# Fitting an antibody to a mixed surface on UPF0125 protein EA419_11040

This site on UPF0125 protein EA419_11040, from Gammaproteobacteria, poses a problem of mixed chemistry. A hydrophobic strand flanked by prolines lies alongside a polar N-terminal tail and helices bearing both kinds of charge. Covering greasy side chains is usually favorable, but polar groups that lose their water in the process need new partners.

The target sequence: MNEKALQVEVAAGLPDRQLVIPLILPSGATVQDALAAANLPGRMPGLEINPACIGVFGRLSALDRPLADGDRVEVYRPLKADPKEVRRQLAELERSSKKG

The starting antibody Fv: VH: DVQLQESGPSLVKPSQTLSLTCSVTGDSVTNFAWSWIRKFPGNRLEYMGYVLSSGKTHYNPSLKSRISITRDTSKNQYYLDLNSVTTEDTATYYCANIQFEYWGQGTLVTVSA VL: DIVLTQSPATLSVTPGNSVSLSCRASQSVGRNVHWYQQKSHESPRLLIKYASTRESGIPSRFRGRGRGTRFRLSINSVETEDFGMYFCQQVNDFPLTFGGGTKLEIK

Residues are numbered sequentially along each chain, not by an antibody convention. Every structure and change in binding here was predicted, not measured. A script chose the edits and built each variant on the incumbent, the best design so far.

## The light chain along the target's tail and strand

Against the starting design, light-chain Y50S + D93E likely tied on predicted binding. Light-chain Tyr50 had rested against target Pro22 and Ile24, whereas serine found no lasting partner. Light-chain Glu93 traded aspartate's packing against target Asn2 and Glu3 for a hydrogen bond to Asn2. Either both changes mattered little or they canceled out. As with every tie, the incumbent stayed.

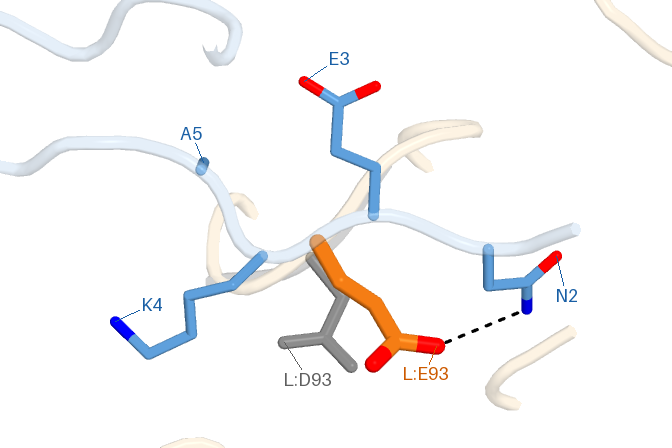
Light-chain D93E beside target Asn2, Glu3, Lys4 and Ala5, with the old side chain gray, the new one orange and target residues blue. Only one of the repeated predictions is pictured each time, with dashes for its possible hydrogen bonds; the discussion ignores those that don't recur across predictions.

The takeaway for light-chain N92D was that predicted binding held steady. Aspartate kept the backbone hydrogen bond with target Ala5 and added a salt bridge to target Lys4. However, light-chain Asp1 and Asp93 lost contacts with the tail, which may have offset the new charge pair.

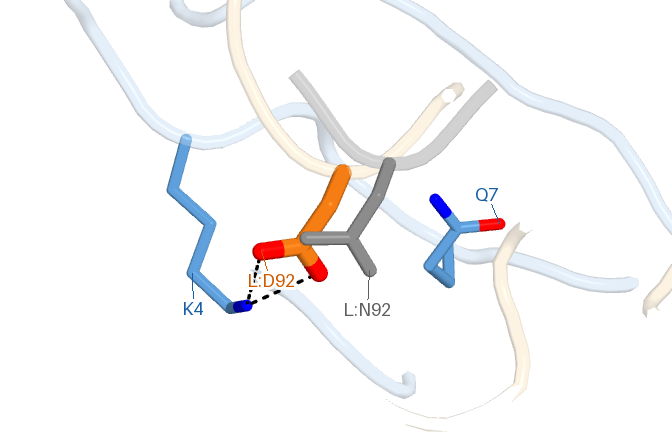
Light-chain N92D with target Lys4 and Gln7.

When introduced together, heavy-chain F32L + light-chain F94T severely impaired predicted binding and were discarded. Heavy-chain Phe32 had leaned on target Asn39. Light-chain Phe94 had nestled among target Ala5, Leu25 and Pro26 while its backbone bonded to target Glu3. The variant could not be placed reliably. A small, polar threonine plausibly suited that hydrophobic cluster poorly, though either edit could have been responsible.

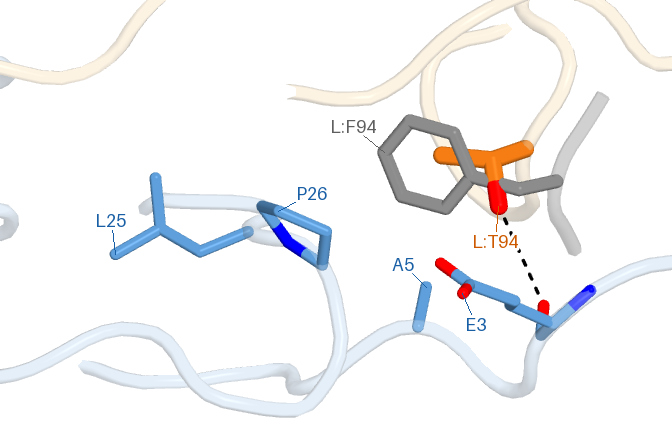
Light-chain F94T with target Glu3, Ala5, Leu25 and Pro26.

## CDR-H2 and the neighboring light-chain loops

Against the incumbent, heavy-chain K56L + light-chain Y50S likely tied on computed binding. Heavy-chain Lys56 had only grazed target Ser27 and Gly28, while leucine settled against Gly28, and the backbone of heavy-chain Ser54 gained a hydrogen bond to target Asp33. Light-chain Ser50 again gave up the tyrosine's strand contacts.

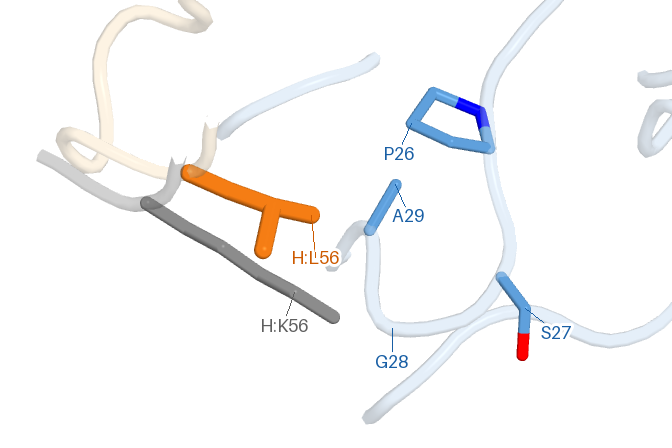
Heavy-chain K56L with target Pro26, Ser27, Gly28 and Ala29.

For heavy-chain L52W + light-chain L96E, the takeaway was that predicted binding deteriorated sharply. Heavy-chain Leu52 had fitted against target Pro26, Ala29 and Asp33, while light-chain Leu96 had no consistent target contact. No trustworthy structure emerged. Tryptophan may have been too bulky, or glutamate may have put a charge where the antibody could not accommodate it.

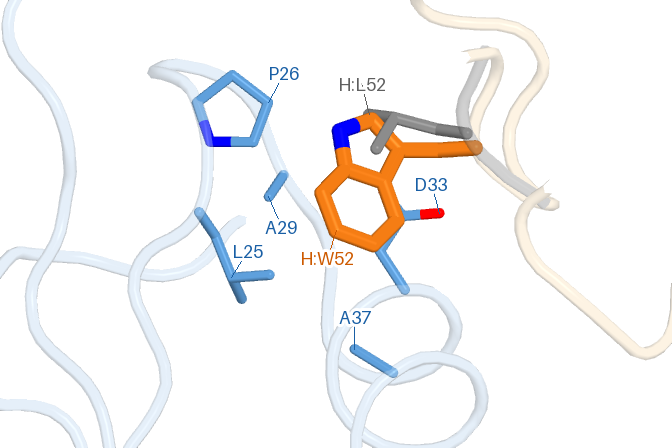
Heavy-chain L52W with target Leu25, Pro26, Ala29, Asp33 and Ala37.

Introduced alone, light-chain D93S had essentially no effect on predicted binding. Serine merely skimmed the tail where aspartate had pressed against target Asn2 and Glu3, and light-chain Asn92 picked up contact with target Lys4. The negative charge therefore seemed dispensable.

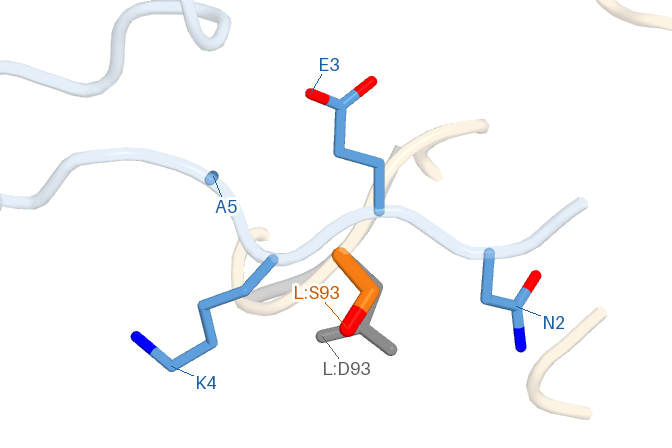
Light-chain D93S with target Asn2, Glu3, Lys4 and Ala5.

## The target's helices and tail

Against the incumbent, heavy-chain S54G + E101R likely lost on predicted binding. Heavy-chain position 54 only brushed target Asp33, as either serine or glycine. Heavy-chain Glu101, however, had formed a salt bridge with target Arg43, and arginine found nothing to replace it. Reversing that charge was the more plausible cause, although it was not tested alone.

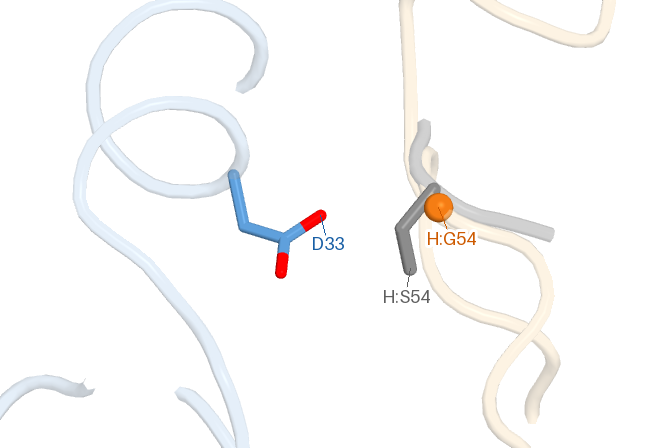
Heavy-chain S54G with target Asp33.

The takeaway for heavy-chain F32H + light-chain D93Y was that predicted binding improved, making this the new incumbent. Histidine preserved phenylalanine's contact with target Asn39. Tyrosine covered target Asn2 and Glu3, as aspartate had, and also reached Lys4, which light-chain Asn92 now touched too. An aromatic ring can lie along the carbon stems of charged side chains, a possible source of the gain, but the histidine may also have contributed.

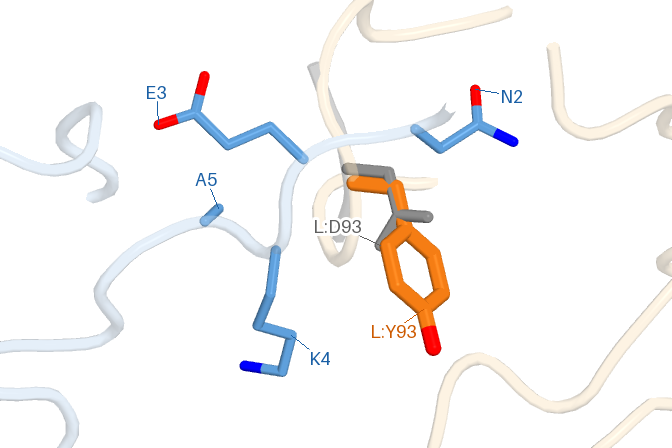
Light-chain D93Y with target Asn2, Glu3, Lys4 and Ala5.

When added to this binder, heavy-chain D27E + light-chain P95G greatly impaired modelled binding. Glutamate, like the aspartate before it, only grazed target Asn39, and it also brushed Gly42. Glycine lost proline's faint contact with target Asn2. These small shifts did not explain the drop, though replacing a rigid proline may have loosened CDR-L3.

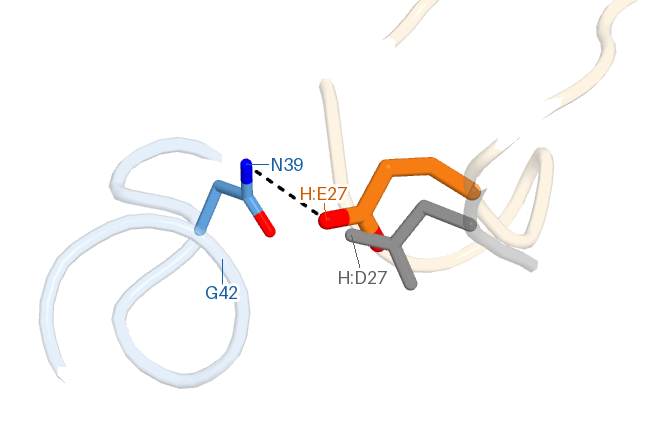
Heavy-chain D27E with target Asn39 and Gly42.

## CDR-H1 and CDR-L3

Against the incumbent, heavy-chain N31T likely tied on predicted binding. Asparagine had made glancing contact with target Ala36, and threonine did little more at Gln32 and Ala36. Heavy-chain Ile98 gained contact with target Pro26, without evident benefit.

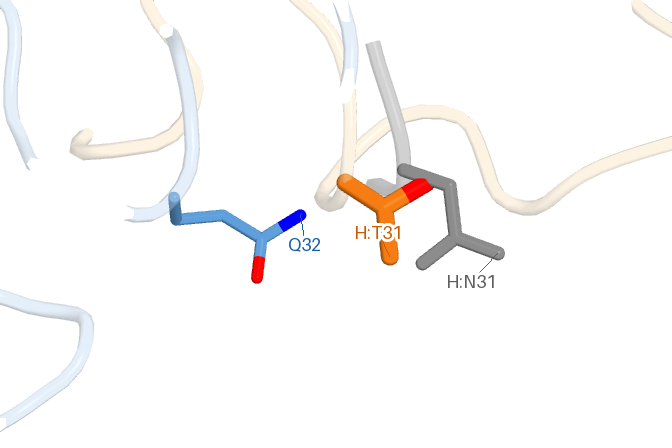
Heavy-chain N31T near target Gln32, with the old binder laid onto the new pose.

For heavy-chain H32N + A33G, the takeaway was stronger predicted binding, and both edits were carried forward. Asparagine gave up histidine's packing against target Asn39, only skimming it, Ala36 and Ala37. Heavy-chain position 33 had no regular target partner before or after. The gains appeared elsewhere in the heavy chain: Ser53 hydrogen-bonded to target Gln32, His58 met target Pro26, and Ile98 met target Ala37. Smaller CDR-H1 residues may have let the neighboring loops settle closer.

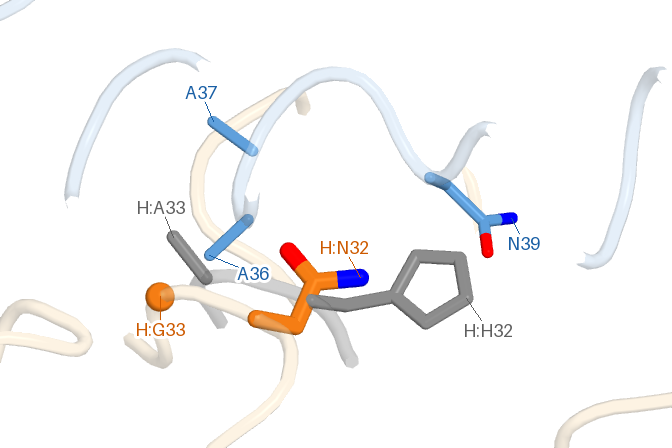
Heavy-chain H32N + A33G with target Ala36, Ala37 and Asn39.

Introduced into that design, heavy-chain N32Y + light-chain F94D badly impaired predicted binding, leaving no dependable model of the complex. Tyrosine restored bulk where asparagine had sat lightly, and aspartate put a charge where phenylalanine had met target Ala5, Leu25 and Pro26. Burying a carboxylate there would probably be costly, but the two effects could not be separated.

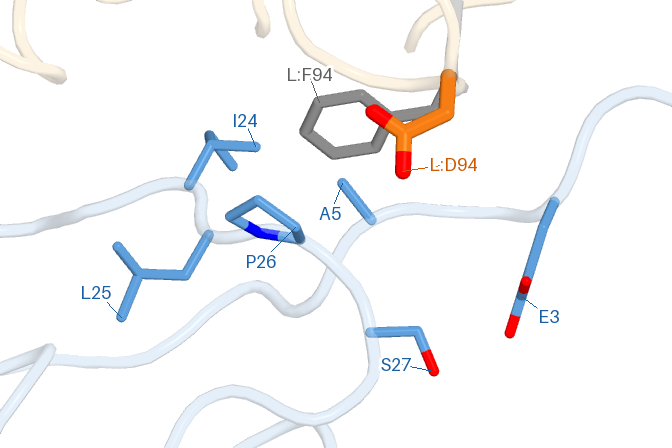
Light-chain F94D with target Glu3, Ala5 and Ile24 through Ser27.

Against the incumbent, heavy-chain T30N + light-chain N92Y likely lost on computed binding. Heavy-chain position 30 had no persistent target contact in either form. Light-chain Tyr92 retained asparagine's contacts with target Lys4 and Ala5 and added Gln7, while heavy-chain Gln99 reached target Ala37. The contacts offered no explanation for the loss.

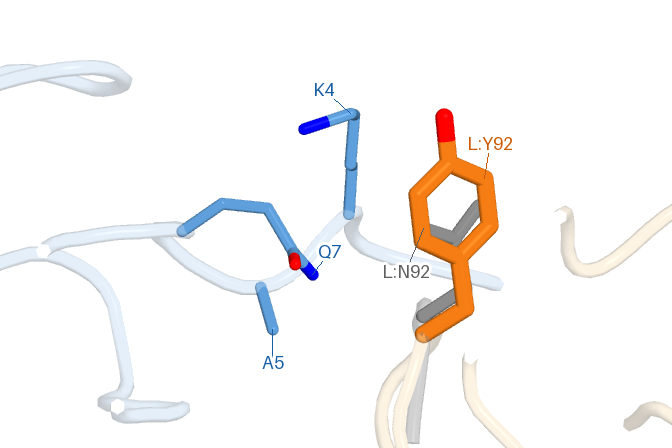
Light-chain N92Y with target Lys4, Ala5 and Gln7.

The takeaway for light-chain F94L was that predicted binding deteriorated. Leucine kept the backbone bond to target Glu3 and lay against Glu3 and Pro26, but fell short of Ala5 and Leu25. Heavy-chain His58 and light-chain Tyr93 also lost some packing. This lone edit suggested that being hydrophobic was not enough, and that the ring's size and shape mattered.

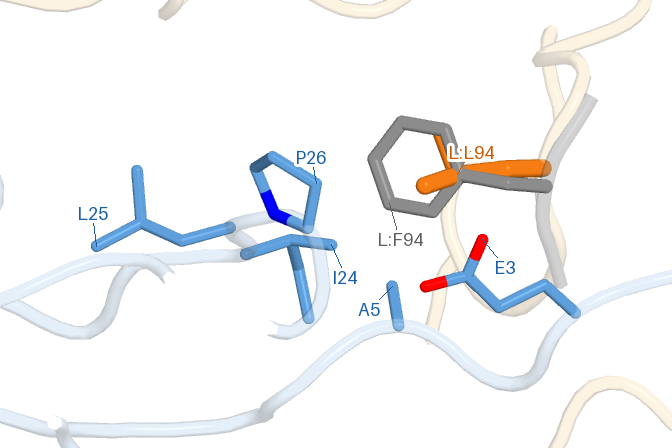
Light-chain F94L with target Glu3, Ala5, Ile24, Leu25 and Pro26.

## CDR-H3 and the loops around the hydrophobic strand

When introduced alone, heavy-chain I98T improved predicted binding and joined the incumbent. Isoleucine had pressed against target Ala37, whereas threonine only brushed Leu25 and Ala37. Heavy-chain Gln99 now reached target Ala37, and heavy-chain Lys56 met target Gly28. Threonine keeps isoleucine's branching in a smaller, more polar form, which may have given its neighbors room to fit.

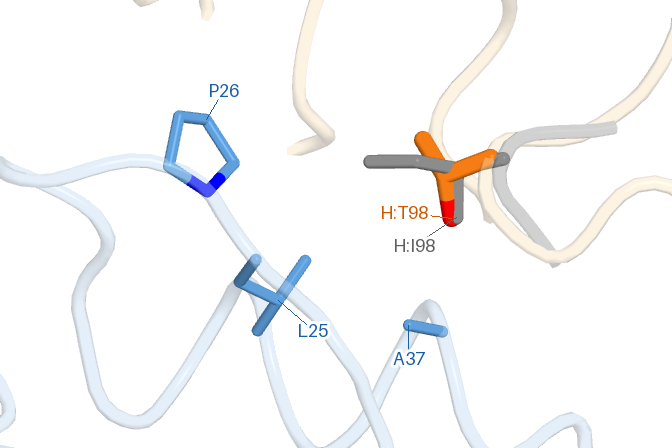
Heavy-chain I98T with target Leu25, Pro26 and Ala37.

Against this incumbent, heavy-chain Y102R + light-chain Y50V likely tied on predicted binding. Heavy-chain Tyr102 had hydrogen-bonded to target Asn39. Light-chain Tyr50 had covered target Pro22 and Ile24 and bonded to the Pro22 backbone. Neither replacement held on to the target, and light-chain Asn32 lost its bond to target Gln7. The contacts did not reveal why so much could be spared.

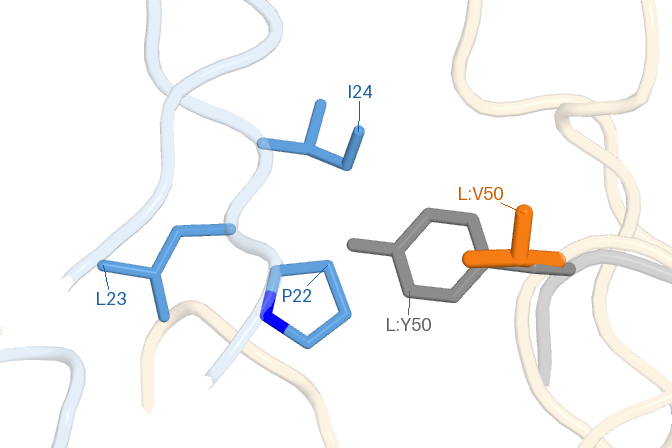
Light-chain Y50V with target Pro22, Leu23 and Ile24.

For light-chain F94L, now tried alongside heavy-chain Thr98, the takeaway was weaker predicted binding. Phenylalanine had spanned target Ala5, Ile24, Leu25 and Pro26. Of these, leucine kept only Pro26, though it still bonded to target Glu3 and rested against it. The repeat strengthened the case for the ring.

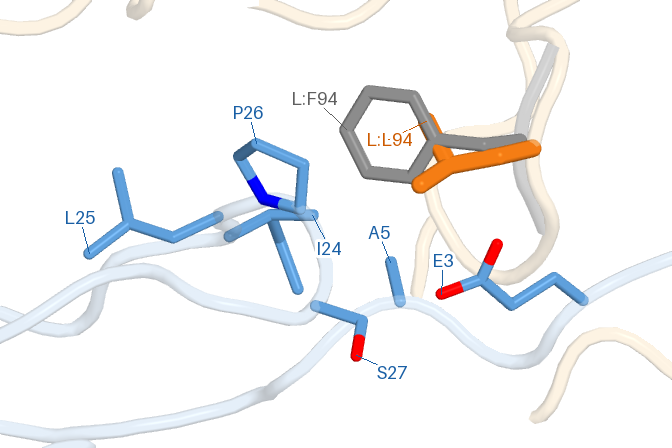
Light-chain F94L with target Glu3, Ala5 and Ile24 through Ser27.

Introduced together, heavy-chain S53I + T98W severely impaired predicted binding. Isoleucine replaced serine's hydrogen bonds to target Gln32 with packing, and heavy-chain Ser54 lost its bonds to target Asp33. Tryptophan spread across target Leu25, Pro26 and Ala37, far beyond threonine's reach, while heavy-chain His58 lost target Pro26. Stranded polar groups, crowding or both may have outweighed the added hydrophobic contact.

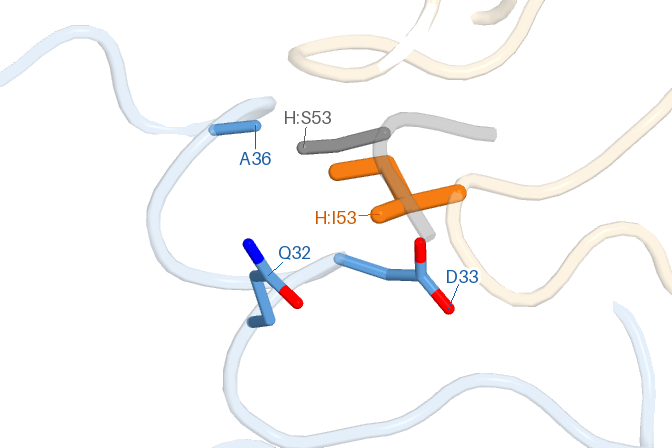
Heavy-chain S53I with target Gln32, Asp33 and Ala36.

## The whole interface

The best design carried heavy-chain F32N + A33G + I98T and light-chain D93Y. It was predicted to bind far better than the starting antibody, and its interface was modelled with confidence.

Its sequence: VH: DVQLQESGPSLVKPSQTLSLTCSVTGDSVTNNGWSWIRKFPGNRLEYMGYVLSSGKTHYNPSLKSRISITRDTSKNQYYLDLNSVTTEDTATYYCANTQFEYWGQGTLVTVSA VL: DIVLTQSPATLSVTPGNSVSLSCRASQSVGRNVHWYQQKSHESPRLLIKYASTRESGIPSRFRGRGRGTRFRLSINSVETEDFGMYFCQQVNYFPLTFGGGTKLEIK

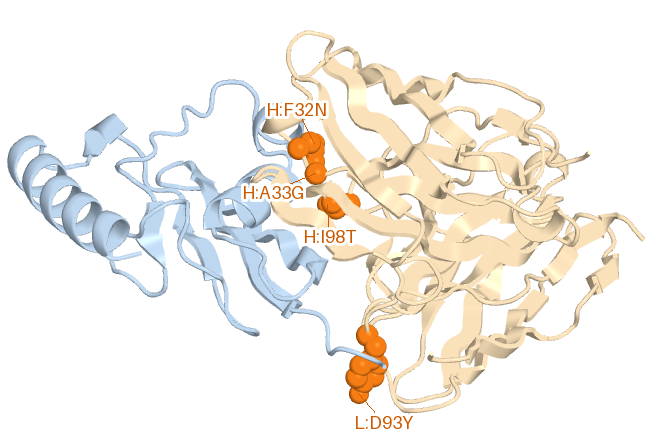
The final complex, with the target pale blue, the binder pale orange and side chains that differ from the start as orange spheres.

The predictions most clearly favored phenylalanine at light-chain position 94, bridging the target's tail and hydrophobic strand. Beside it, they favored light-chain Tyr93, although that edit arrived with a partner. In the heavy chain they favored modest size: Thr98, and Asn32 with Gly33 as a pair.

The modelled interface also rested on heavy-chain Leu52 against target Pro26 and Ala29, heavy-chain Ser53 and Ser54 hydrogen-bonding to target Gln32 and Asp33, heavy-chain Gln99 bonding to the strand's backbone, and acidic heavy-chain Glu101 opposite target Arg43. Light-chain position 50 and heavy-chain positions 31, 56 and 102 appeared more tolerant.

The predictions argued against smaller or polar residues at light-chain position 94. Less directly, through paired edits, they disfavored tryptophan at heavy-chain 52 or 98, isoleucine at heavy-chain 53, a positive charge at heavy-chain 101, and tyrosine, glycine and glutamate at light-chain 92, 95 and 96, respectively. Overall, they favored an aromatic anchor on the hydrophobic patch, with compact, polar side chains facing the helix.